# Antibody Fv against a DUF4926 domain-containing protein: edit-by-edit notes

The residue that stands out on this site is a glutamate: an acid on a strand, in a patch it shares with valine, isoleucine and phenylalanine. A binder has to cover the greasy surface and also give that charge a partner. The target is a bacterial DUF4926 domain-containing protein, and the binder is an antibody Fv. None of these designs was ever made or tested; the structures are computed and every effect on binding is a prediction.

Target sequence: MIAEHAYAVLTRDMPEHGLASGDVGVVIHIHRQSGKDEPIGYMLELFTVDGRSIGEVSVPADAVRAVNDNDRVQVRPVAAE

Starting design, heavy then light variable domain: VH: QVQLVQSGAEVKKPGSSVKVSCKASGGTLFNTEASWVRQAPGQGLEWMGWILSDFGITNYAQKFQGRVIITADESSNTAYMELNSLKSEDTAVYYCAKHVIQSVYKGGKKIYEQDYIWGQGTMVTVSS VL: DIVLTQTPLSLPVSLGDQASISCRSSQSLLDDDGYYQLHWYLQKPGQSPKLLIYKGPNRVSGVPDRFSGSGSGTDFTLKISRVEAEDLGVYFCSQNYDSTDATFGAGTKLELK

Predicted starting complex, target first:
């Protein structure tokens, strides 16, 4: 489980939201369901590399992981799809 | 700045069904929980269920399980609550409400704040 | 089910009074992230409920600072330091500790003496 206000990174593309594997966001809400230890998903705030918010999106829990100390920042332009 | 507008008041006979709509503008209805809450005249608030449409998940309060159906239509940014087998005790104002997370700045720091945005309510009267 | 017990159910006041409303939960509302999942709403006559205070003590933007929330565990309090006419109405506490089982207190009517 990824903590609220922690960074998370997408592990797969989500073209319906204009997102790609490797995109990083801040967890701003955790979607939970009663009687389950694992969350349904996370609401992320996403940013450009200079820190400007580009919006909020909810993604399935299995589409993200927590960032770790070995991750490196990668850059992609915001894709038109 | 999400705003919720609900369908108009309805008068129903016992045994029938009602379907109340809740249309959002200024943002998507579907990325957080959209809840339905009712209030009988002169009484308190009673949660009925919610939909988290981006995940295809609905949850219902046990009291309403089997009688309530909450759905969403993504193309119209609208949620619906259908209550079946109506009884006189179902006479109430029915509200939709959306959980919203928004950023604000306090003391130069960005913090995340929660709110619930409520529709105007829909009066449903069940009488013979 | 988590039961919320509000006291008092009716709170007559004069304008300018301090008001204090209690909400007790049948179980702790402290979640795994360290937040209390206890919230306060005001419903003015003829209006939809409006969130004032969320996750324990946090005021929604635009809510006057005369409103404060406090408490921990199972015992929570909403205080209004100086009641104004616009504060009259019914106050509800609410919990969503379990995301599929939200409940409300019975309400406290804040009204003029």
């Amino acid at each position: 489980m990824i903590a609220e206000h922690a960074y998370a990174v997408l592990t797969r593309d989500m073209p319906e939201h204009g997102l790609a594997s490797g995109d990083v966001g801040v967890v701003i809400h955790i979607h939970r369901q009663s009687g389950k230890d694992e969350p349904i998903g996370y609401m992320l705030e996403l940013f450009t590399v200079d820190g400007r918010s580009i919006g909020e999106v909810s993604v399935p829990a299995d589409a993200v992981r927590a960032v770790n100390d070995n991750d490196r920042v990668q850059v992609r332009p915001v894709a038109a799809e | 700045q999400v705003q919720l507008v609900q369908s108009g008041a309805e008068v129903k006979k016992p045994g029938s069904s009602v379907k109340v709509s809740c249309k959002a503008s200024g943002g998507t209805l579907f990325n957080t929980e959209a809840s339905w809450v009712r209030q009988a005249p002169g009484q308190g608030l009673e949660w009925m269920g919610w939909i988290l449409s981006d995940f295809g998940i609905t949850n219902y309060a046990q009291k309403f399980q089997g009688r309530v159906i909450i759905t969403a239509d993504e193309s119209s940014n609208t949620a619906y609550m259908e209550l079946n087998s109506l009884k006189s005790e179902d006479t109430a104002v029915y509200y939709c409400a959306k959980h919203v997370i928004q950023s604000v700045y306090k003391g130069g720091k960005k913090i995340y704040e929660q709110d619930y945005i409520w529709g105007q309510g829909t009066m449903v009267t069940v009488s013979s | 089910d988590i039961v919320l017990t509000q006291t008092p159910l009716s709170l007559p006041v004069s304008l300018g009074d301090q008001a204090s409303i209690s909400c007790r939960s049948s179980q702790s509302l402290l979640d795994d992230d360290g937040y209390y999942q206890l919230h306060w709403y005001l419903q003015k006559p003829g209006q939809s409920p409006k969130l004032l205070i969320y996750k324990g003590p946090n005021r929604v933007s635009g809510v006057p600072d005369r409103f404060s929330g406090s408490g921990s565990g199972t015992d929570f309090t909403l205080k209004i330091s100086r009641v104004e006419a616009e504060d009259l109405g019914v106050y509800f506490c609410s919990q969503n500790y379990d995301s599929t089982d939200a409940t409300f207190g019975a309400g406290t009517k804040l009204e003029l003496k």

Binder residues carry the prefix H: or L:, target residues carry none, and numbering runs sequentially along each chain. The glutamate is Glu45. In the starting model, H:Lys110 formed a salt bridge with it and H:Tyr112 a hydrogen bond, both from CDR-H3. H:Ile101 covered Ile28 and His29, while H:Phe55 in CDR-H2 lay across His31, Ile40, Gly41, Ser58 and Val59. The light chain worked the edge, with L:Lys55 paired to Glu4 and L:Asp98 and L:Thr100 bonded to Ser34. Each mutant below was built on the current lead, which changed only when a mutant was predicted to bind better.

## 1. H:Phe55, H:Ile101 and H:Tyr112

The thing to know about tyrosine in place of H:Phe55, alanine in place of H:Ile101 and lysine in place of H:Tyr112 is that together they were predicted to weaken the interaction with the target. The starting design stayed the current lead.

The modelled pose shifted, so no single edit can be blamed. Tyr55 ended up on Met14, Ser58, Val59 and Pro60, away from His31, Ile40 and Gly41. Ala101 only grazed Ile28 and Glu56, probably because its side chain is too small to fill isoleucine's place. Lys112 still lay on Ile28 and formed a salt bridge with Glu45, but H:Lys110 lost its own. At the edge, the side chains of L:Asp98 and L:Thr100 gained hydrogen bonds to the backbone of Ser34.

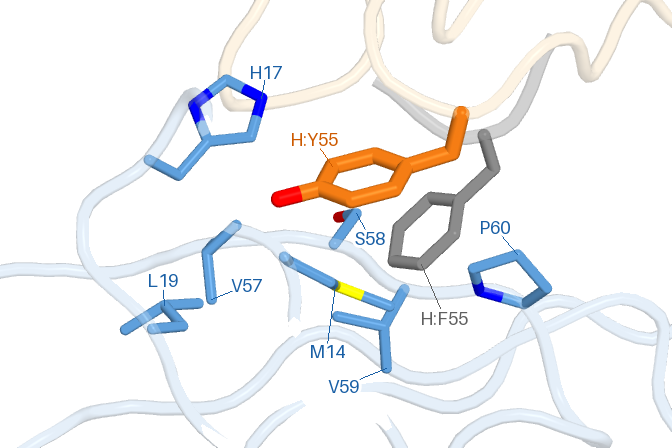
Tyrosine in place of H:Phe55, with the old side chain gray, the new one orange and target residues including Ser58, Val59 and Pro60 blue; the old binder is laid onto the new pose. Only one of the repeated predictions is pictured each time, with dashes for its possible hydrogen bonds; the text counts only contacts that most of the models share.

## 2. H:Glu33, L:Tyr35 and L:Lys55

Once tryptophan replaced H:Glu33 and threonine replaced both L:Tyr35 and L:Lys55, the interaction with the target was predicted to be undermined. The current lead did not change.

Beforehand, H:Glu33 in CDR-H1 sat lightly against His29 and His31, L:Tyr35 in CDR-L1 lightly against Glu4 and His5, and L:Lys55 in CDR-L2 held Glu4 in a salt bridge. The model gave no trustworthy placement for the three new side chains, so their contacts can't be read. One likely cost is the Glu4 pairing, since threonine has no charge to offer.

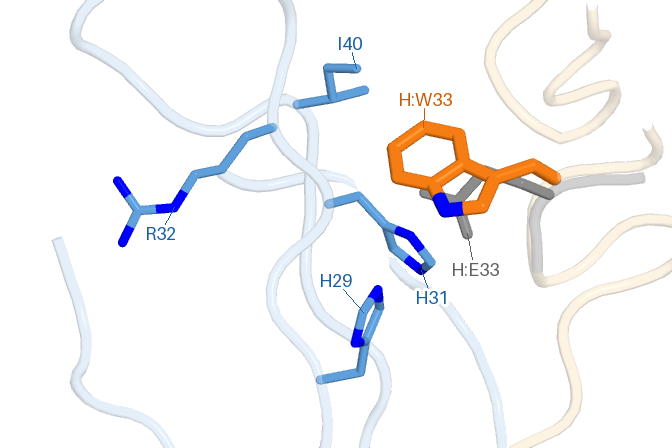
Tryptophan in place of H:Glu33, shown with target residues His29, His31, Arg32 and Ile40.

## 3. H:Ile101, H:Lys110 and H:Tyr112

So, threonine in place of H:Ile101, tyrosine in place of H:Lys110 and phenylalanine in place of H:Tyr112, versus the current lead: the mutant was predicted to bind weaker, and the lead stood.

There were real gains. Thr101 hydrogen-bonded to the backbone of Ile28 and lay on Ile28 and Met43. Tyr110 reached Tyr7, Val26 and Phe47, with a hydrogen bond to Tyr7, and Phe112 covered His5, Val26 and Ile28. H:Glu33 also picked up hydrogen bonds to His29 and His31. But both original side-chain partners of Glu45 were gone, leaving it a hydrogen bond from the backbone of H:Ser103. Losing the positive charge opposite this acid may explain the result.

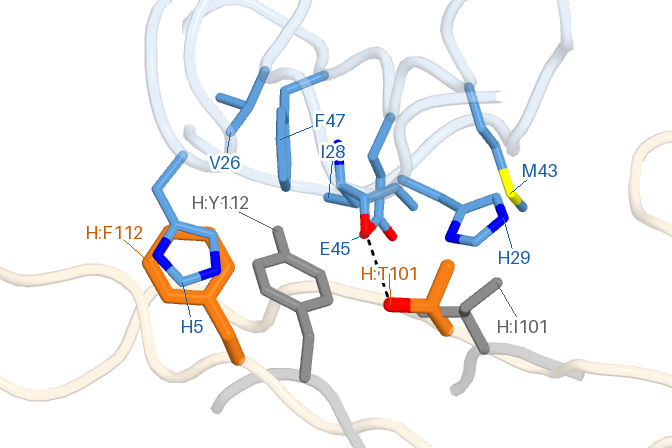
Phenylalanine in place of H:Tyr112 and threonine in place of H:Ile101, near His5, Val26, Ile28, His29, Met43, Glu45 and Phe47 of the target.

## 4. H:Asn59 and H:Ile101

I'd call histidine in place of H:Asn59 with methionine in place of H:Ile101 a predicted loser for binding the target. The current lead was kept.

H:Asn59, in CDR-H2, had lightly touched Gln33; His59 held no lasting contact. Met101 kept isoleucine's contacts with Ile28 and His29 and added Met43. On paper that second change looks like a gain, and the contacts do not explain why the pair fell behind.

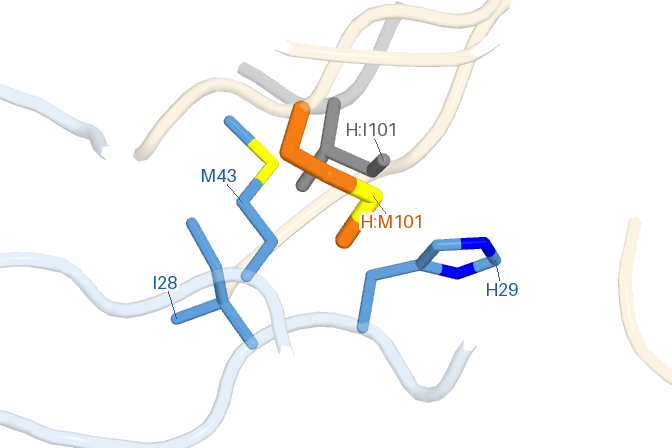
Methionine in place of H:Ile101, with target residues Ile28, His29 and Met43.

## 5. H:Glu33 and H:Phe55

With asparagine in place of H:Glu33 and tyrosine in place of H:Phe55, the binder was predicted to grip the target more loosely than the current lead, which therefore remained.

This time the pose held. Tyr55 kept every contact of the phenylalanine, added Pro60 and hydrogen-bonded to the backbone of Val59. Asn33 kept only a light touch on His31 and lost the one on His29. The acid may matter here, because a negative charge suits a pair of histidines better than a neutral amide does, but the two edits were not separated.

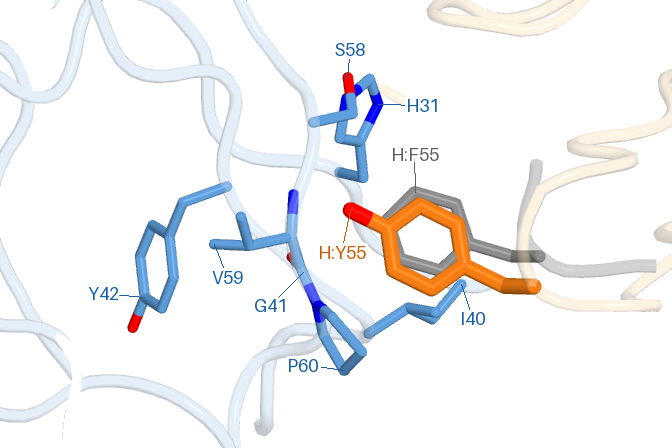
Tyrosine in place of H:Phe55, with target residues His31, Ile40, Gly41, Ser58, Val59 and Pro60.

## 6. H:Thr32 and L:Asp32

In terms of binding, asparagine in place of H:Thr32 with glutamate in place of L:Asp32 was a predicted improvement over the current lead, and this mutant became the new one.

H:Thr32, in CDR-H1, had rested on Met43; Asn32 covered both His31 and Met43. L:Asp32, in CDR-L1, had no steady partner, whereas Glu32 formed a salt bridge with the target's Arg32. H:Ile101 also reached Met43, while the backbone of H:Asn31 gave up a hydrogen bond to His31. The new pairing of opposite charges is a reasonable explanation, though nothing isolates it from the asparagine.

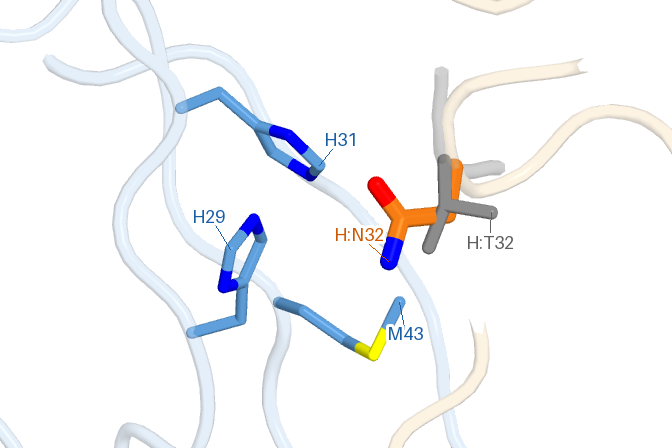
Asparagine in place of H:Thr32, with target residues His29, His31 and Met43.

## 7. H:Asn31 and H:Tyr112

The thing to know about histidine in place of H:Asn31 with arginine in place of H:Tyr112 is that the pair was predicted to weaken the interaction with the target by a wide margin. The lead from mutant 6 stayed.

His31, in CDR-H1, looked sound: it kept the backbone hydrogen bond to Ser58, added one from its side chain to the Ser58 backbone, and touched Val57. H:Phe55 gained Pro60. Arg112 formed a salt bridge with Glu45 but dropped His5 and kept only Ile28 beneath it. The likely problem is the loss of an aromatic ring that had covered the surface and bonded to the acid at once.

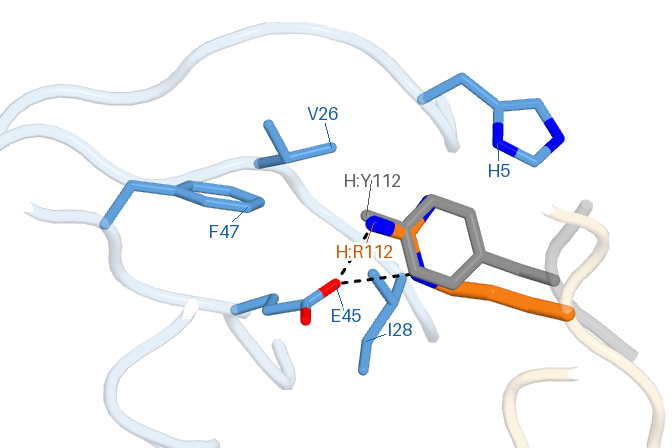
Arginine in place of H:Tyr112, with target residues His5, Val26, Ile28, Glu45 and Phe47.

## 8. H:Tyr112 and L:Tyr35

Once arginine replaced H:Tyr112 and glutamate replaced L:Tyr35, the interaction with the target was predicted to be badly undermined. The current lead was unchanged.

Arg112 behaved as it had in mutant 7, trading the tyrosine's contacts for a salt bridge with Glu45. On the light chain, L:Tyr35 had hydrogen-bonded to Glu4 and lain against it, while Glu35 found no steady contact. An acid facing an acid should repel, which probably added to the damage. L:Asp33 also lost a salt bridge with Arg32, and H:Phe55 gained Pro60.

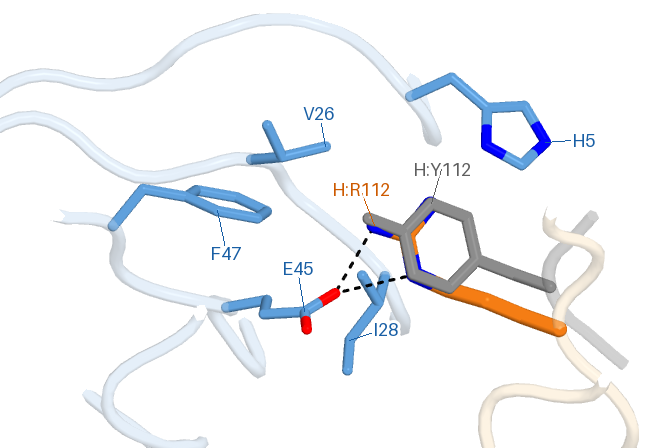
Arginine in place of H:Tyr112 in the mutant that also changes L:Tyr35, with His5, Val26, Ile28, Glu45 and Phe47 of the target.

## 9. H:Asn31, H:Leu52 and L:Asp98

So, leucine in place of H:Asn31, phenylalanine in place of H:Leu52 and asparagine in place of L:Asp98, versus the current lead: the mutant was predicted to bind far weaker, and the lead stood.

Leu31 kept the backbone hydrogen bond to Ser58 and added Glu56 and Val57. Phe52, in CDR-H2, covered His31 just as the leucine had. Asn98, in CDR-L3, touched Ser34 but lost the hydrogen bond the aspartate had made. Elsewhere H:Tyr112 let go of His5, L:Ser99 lost its hydrogen bond to the Ser34 backbone, and H:Phe55 gained Pro60. These losses look too modest to account for so large a drop.

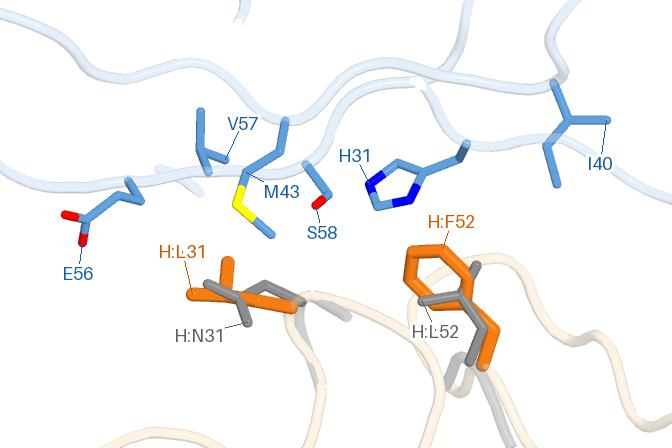
Leucine in place of H:Asn31 and phenylalanine in place of H:Leu52, with target residues His31, Ile40, Met43, Glu56, Val57 and Ser58.

## 10. H:Tyr112 and L:Thr100

I'd call threonine in place of H:Tyr112 with asparagine in place of L:Thr100 a predicted loser for binding the target. The current lead was kept.

Thr112 merely brushed His5 and Ile28 and no longer met Glu45, most likely because it is too small to cover what a tyrosine covers. H:Ser103 offered Glu45 a hydrogen bond instead. Asn100 touched Ser34 as lightly as the threonine had, and L:Lys55 lost its salt bridge with Glu4.

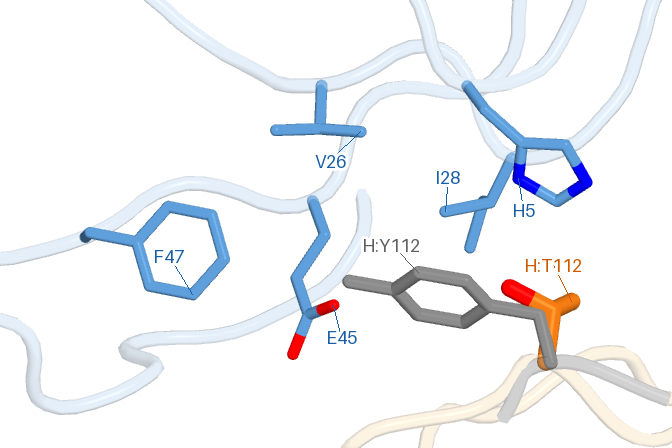
Threonine in place of H:Tyr112, with target residues His5, Val26, Ile28, Glu45 and Phe47.

## 11. H:Asp54 and H:Tyr112

With glycine in place of H:Asp54 and glutamate in place of H:Tyr112, the binder was predicted to grip the target much more loosely than the current lead, which remained.

Glu112 hydrogen-bonded to His5 and stayed on Ile28 but abandoned Glu45, as expected when two negative charges would otherwise meet. H:Ser103 again bonded to Glu45, and H:Phe55 gained Pro60. Gly54, in CDR-H2, lost the aspartate's light touch on His17 and Ser58.

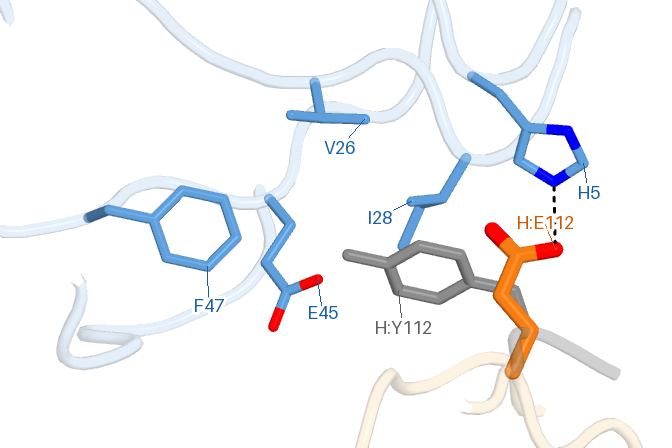
Glutamate in place of H:Tyr112, with target residues His5, Val26, Ile28, Glu45 and Phe47.

## 12. H:Ile101 and L:Ser99

In terms of binding, valine in place of H:Ile101 with glycine in place of L:Ser99 was a predicted improvement over the current lead, and it was carried forward.

Val101 stayed on Ile28 and Met43 but left His29. In CDR-L3, L:Ser99 had used its side chain to bond to the Ser34 backbone; Gly99 made a backbone-to-backbone hydrogen bond with Gly35 instead. H:Glu33 gained hydrogen bonds to His29 and His31, which may be what tipped the balance. There were costs: L:Glu32 and L:Asp33 lost their salt bridges with Arg32, and H:Phe55 exchanged His31 for Pro60.

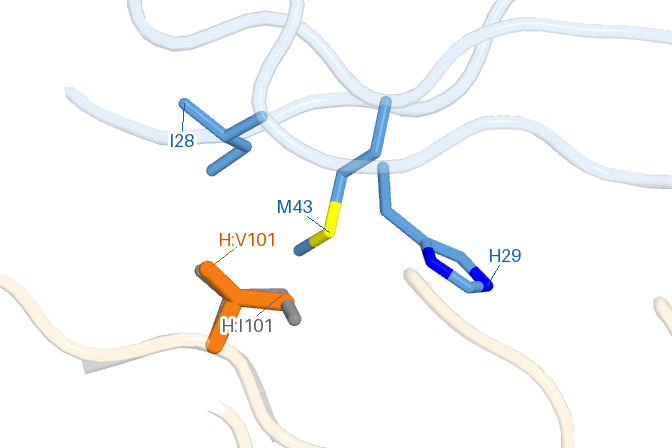
Valine in place of H:Ile101, with target residues Ile28, His29 and Met43.

## 13. H:Asn31, H:Ile57 and L:Asp98

The thing to know about histidine in place of H:Asn31, alanine in place of H:Ile57 and lysine in place of L:Asp98 is that together they were predicted to strengthen the interaction with the target. This mutant became the current lead.

His31 kept the backbone hydrogen bond to Ser58 and covered Glu56 and Val57. Ala57, in CDR-H2, only grazed Ile40, where the isoleucine had sat firmly. Lys98 lay along Arg32 but gave up the aspartate's salt bridge with it. Nearby, H:Leu52 reached Ser58, and H:Asp54 gained a backbone hydrogen bond to His17 and a side-chain one to the Ser58 backbone, while H:Asn59 came off Ser34. The firmer CDR-H1 and CDR-H2 contacts may outweigh the losses; why lysine was tolerated beside an arginine is not explained.

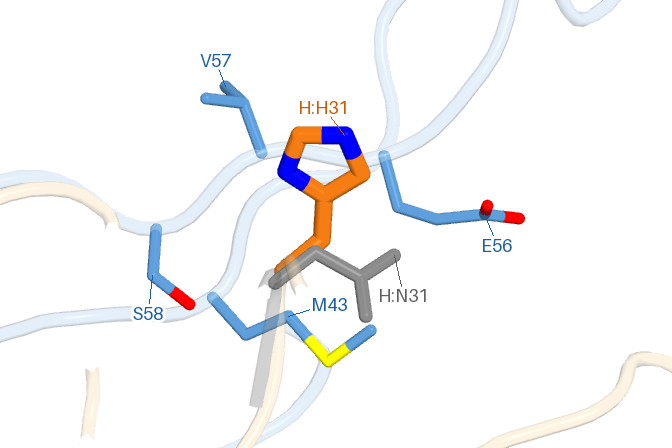
Histidine in place of H:Asn31, with target residues Met43, Glu56, Val57 and Ser58.

## 14. H:Asn32, H:Ala57 and H:Tyr112

Once isoleucine replaced H:Asn32, lysine replaced H:Ala57 and asparagine replaced H:Tyr112, the interaction with the target was predicted to be severely undermined. The lead from mutant 13 stayed.

Ile32 covered His29 as well as Met43. Lys57 lay on Ile40 but came close to Lys36, a like charge. Asn112 left His5, Val26 and Glu45, bonding to Glu4 and resting on Ile28. H:Phe55 regained His31 and H:Val101 regained His29, but H:His99 lost it. Giving up the tyrosine's broad aromatic cover probably hurt, with the two nearby lysines a possible second cost.

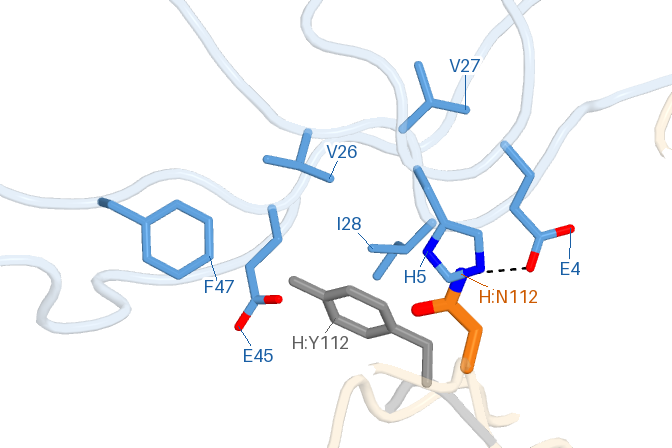
Asparagine in place of H:Tyr112, with target residues Glu4, His5, Val26, Ile28, Glu45 and Phe47.

## 15. H:Leu52 and H:Asp54

So, histidine in place of H:Leu52 with threonine in place of H:Asp54, versus the current lead: the mutant was predicted to bind far weaker, and the lead stood.

His52 gained a hydrogen bond to His31 but lost Ser58. Thr54 only skimmed Ser58, without the aspartate's hydrogen bonds to His17 and Ser58. H:Glu33 lost its contacts with His29 and His31. New contacts from H:Trp50 to Gln33, H:Phe55 to His31 and H:Asn59 to Ser34 did not make up for this in the prediction. Removing an acid from a site with several histidines is one plausible cause.

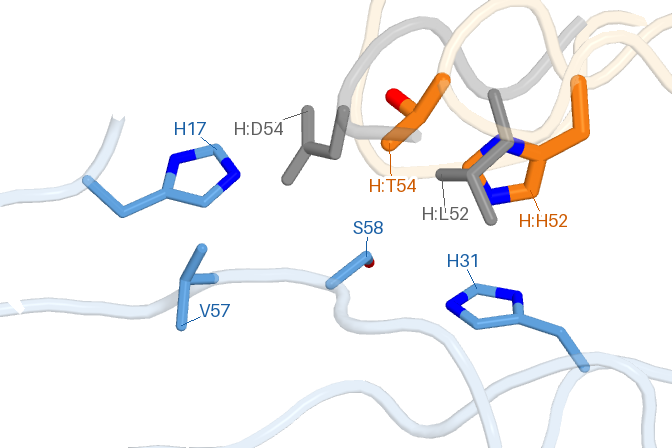
Histidine in place of H:Leu52 and threonine in place of H:Asp54, with target residues His17, His31, Val57 and Ser58.

## The overall best

Mutant 13 finished as the best design, predicted to bind far better than the start. It combines H:His31, H:Asn32, H:Ala57, H:Val101, L:Glu32, L:Lys98 and L:Gly99.

Final design, heavy then light variable domain: VH: QVQLVQSGAEVKKPGSSVKVSCKASGGTLFHNEASWVRQAPGQGLEWMGWILSDFGATNYAQKFQGRVIITADESSNTAYMELNSLKSEDTAVYYCAKHVVQSVYKGGKKIYEQDYIWGQGTMVTVSS VL: DIVLTQTPLSLPVSLGDQASISCRSSQSLLDEDGYYQLHWYLQKPGQSPKLLIYKGPNRVSGVPDRFSGSGSGTDFTLKISRVEAEDLGVYFCSQNYKGTDATFGAGTKLELK

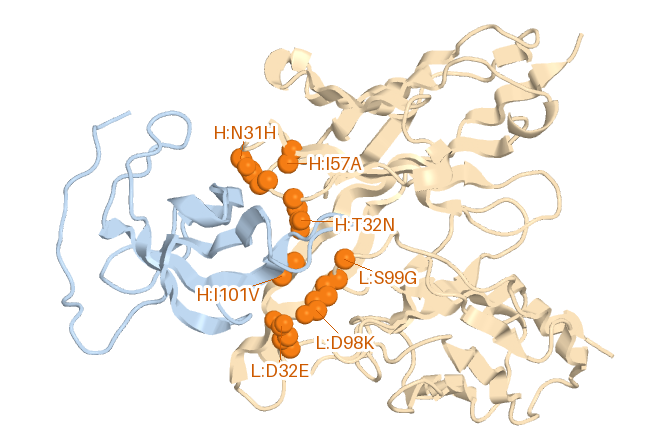
The whole final complex, with the target pale blue, the binder pale orange and the side chains that differ from the start as orange spheres.

## What this target wants from a binder

The predictions favor a tyrosine at H:112 above all. Lysine, phenylalanine, arginine, threonine, glutamate and asparagine were all tried there, and every mutant carrying one fell behind. Each had other edits alongside, but the pattern is consistent: Glu45 and the surface around Ile28 want an aromatic ring that can also hydrogen-bond. Charge alone or a ring alone did not suffice. H:Lys110 is worth keeping as the salt-bridge partner of Glu45, though it was changed only once, in company.

Over Ile28, H:101 favors a mid-sized greasy side chain. Valine came with a gain, while alanine, threonine and methionine came with losses. Near the histidines, the predictions favor acids: H:Glu33 by His29 and His31, and H:Asp54 by His17 and Ser58. H:Phe55 should probably stay, since tyrosine trailed twice, even with richer contacts. At H:31, histidine suits Glu56 and Val57, though it succeeded only where H:Tyr112 was intact.

On the light chain, keep L:Lys55 opposite Glu4 and avoid placing an acid at L:35. Glycine at L:99 and lysine at L:98 arrived in improved mutants, but their own shares are unknown. Above all, avoid trading the tyrosine at H:112 for a simple charge, and avoid adding a lysine near Lys36.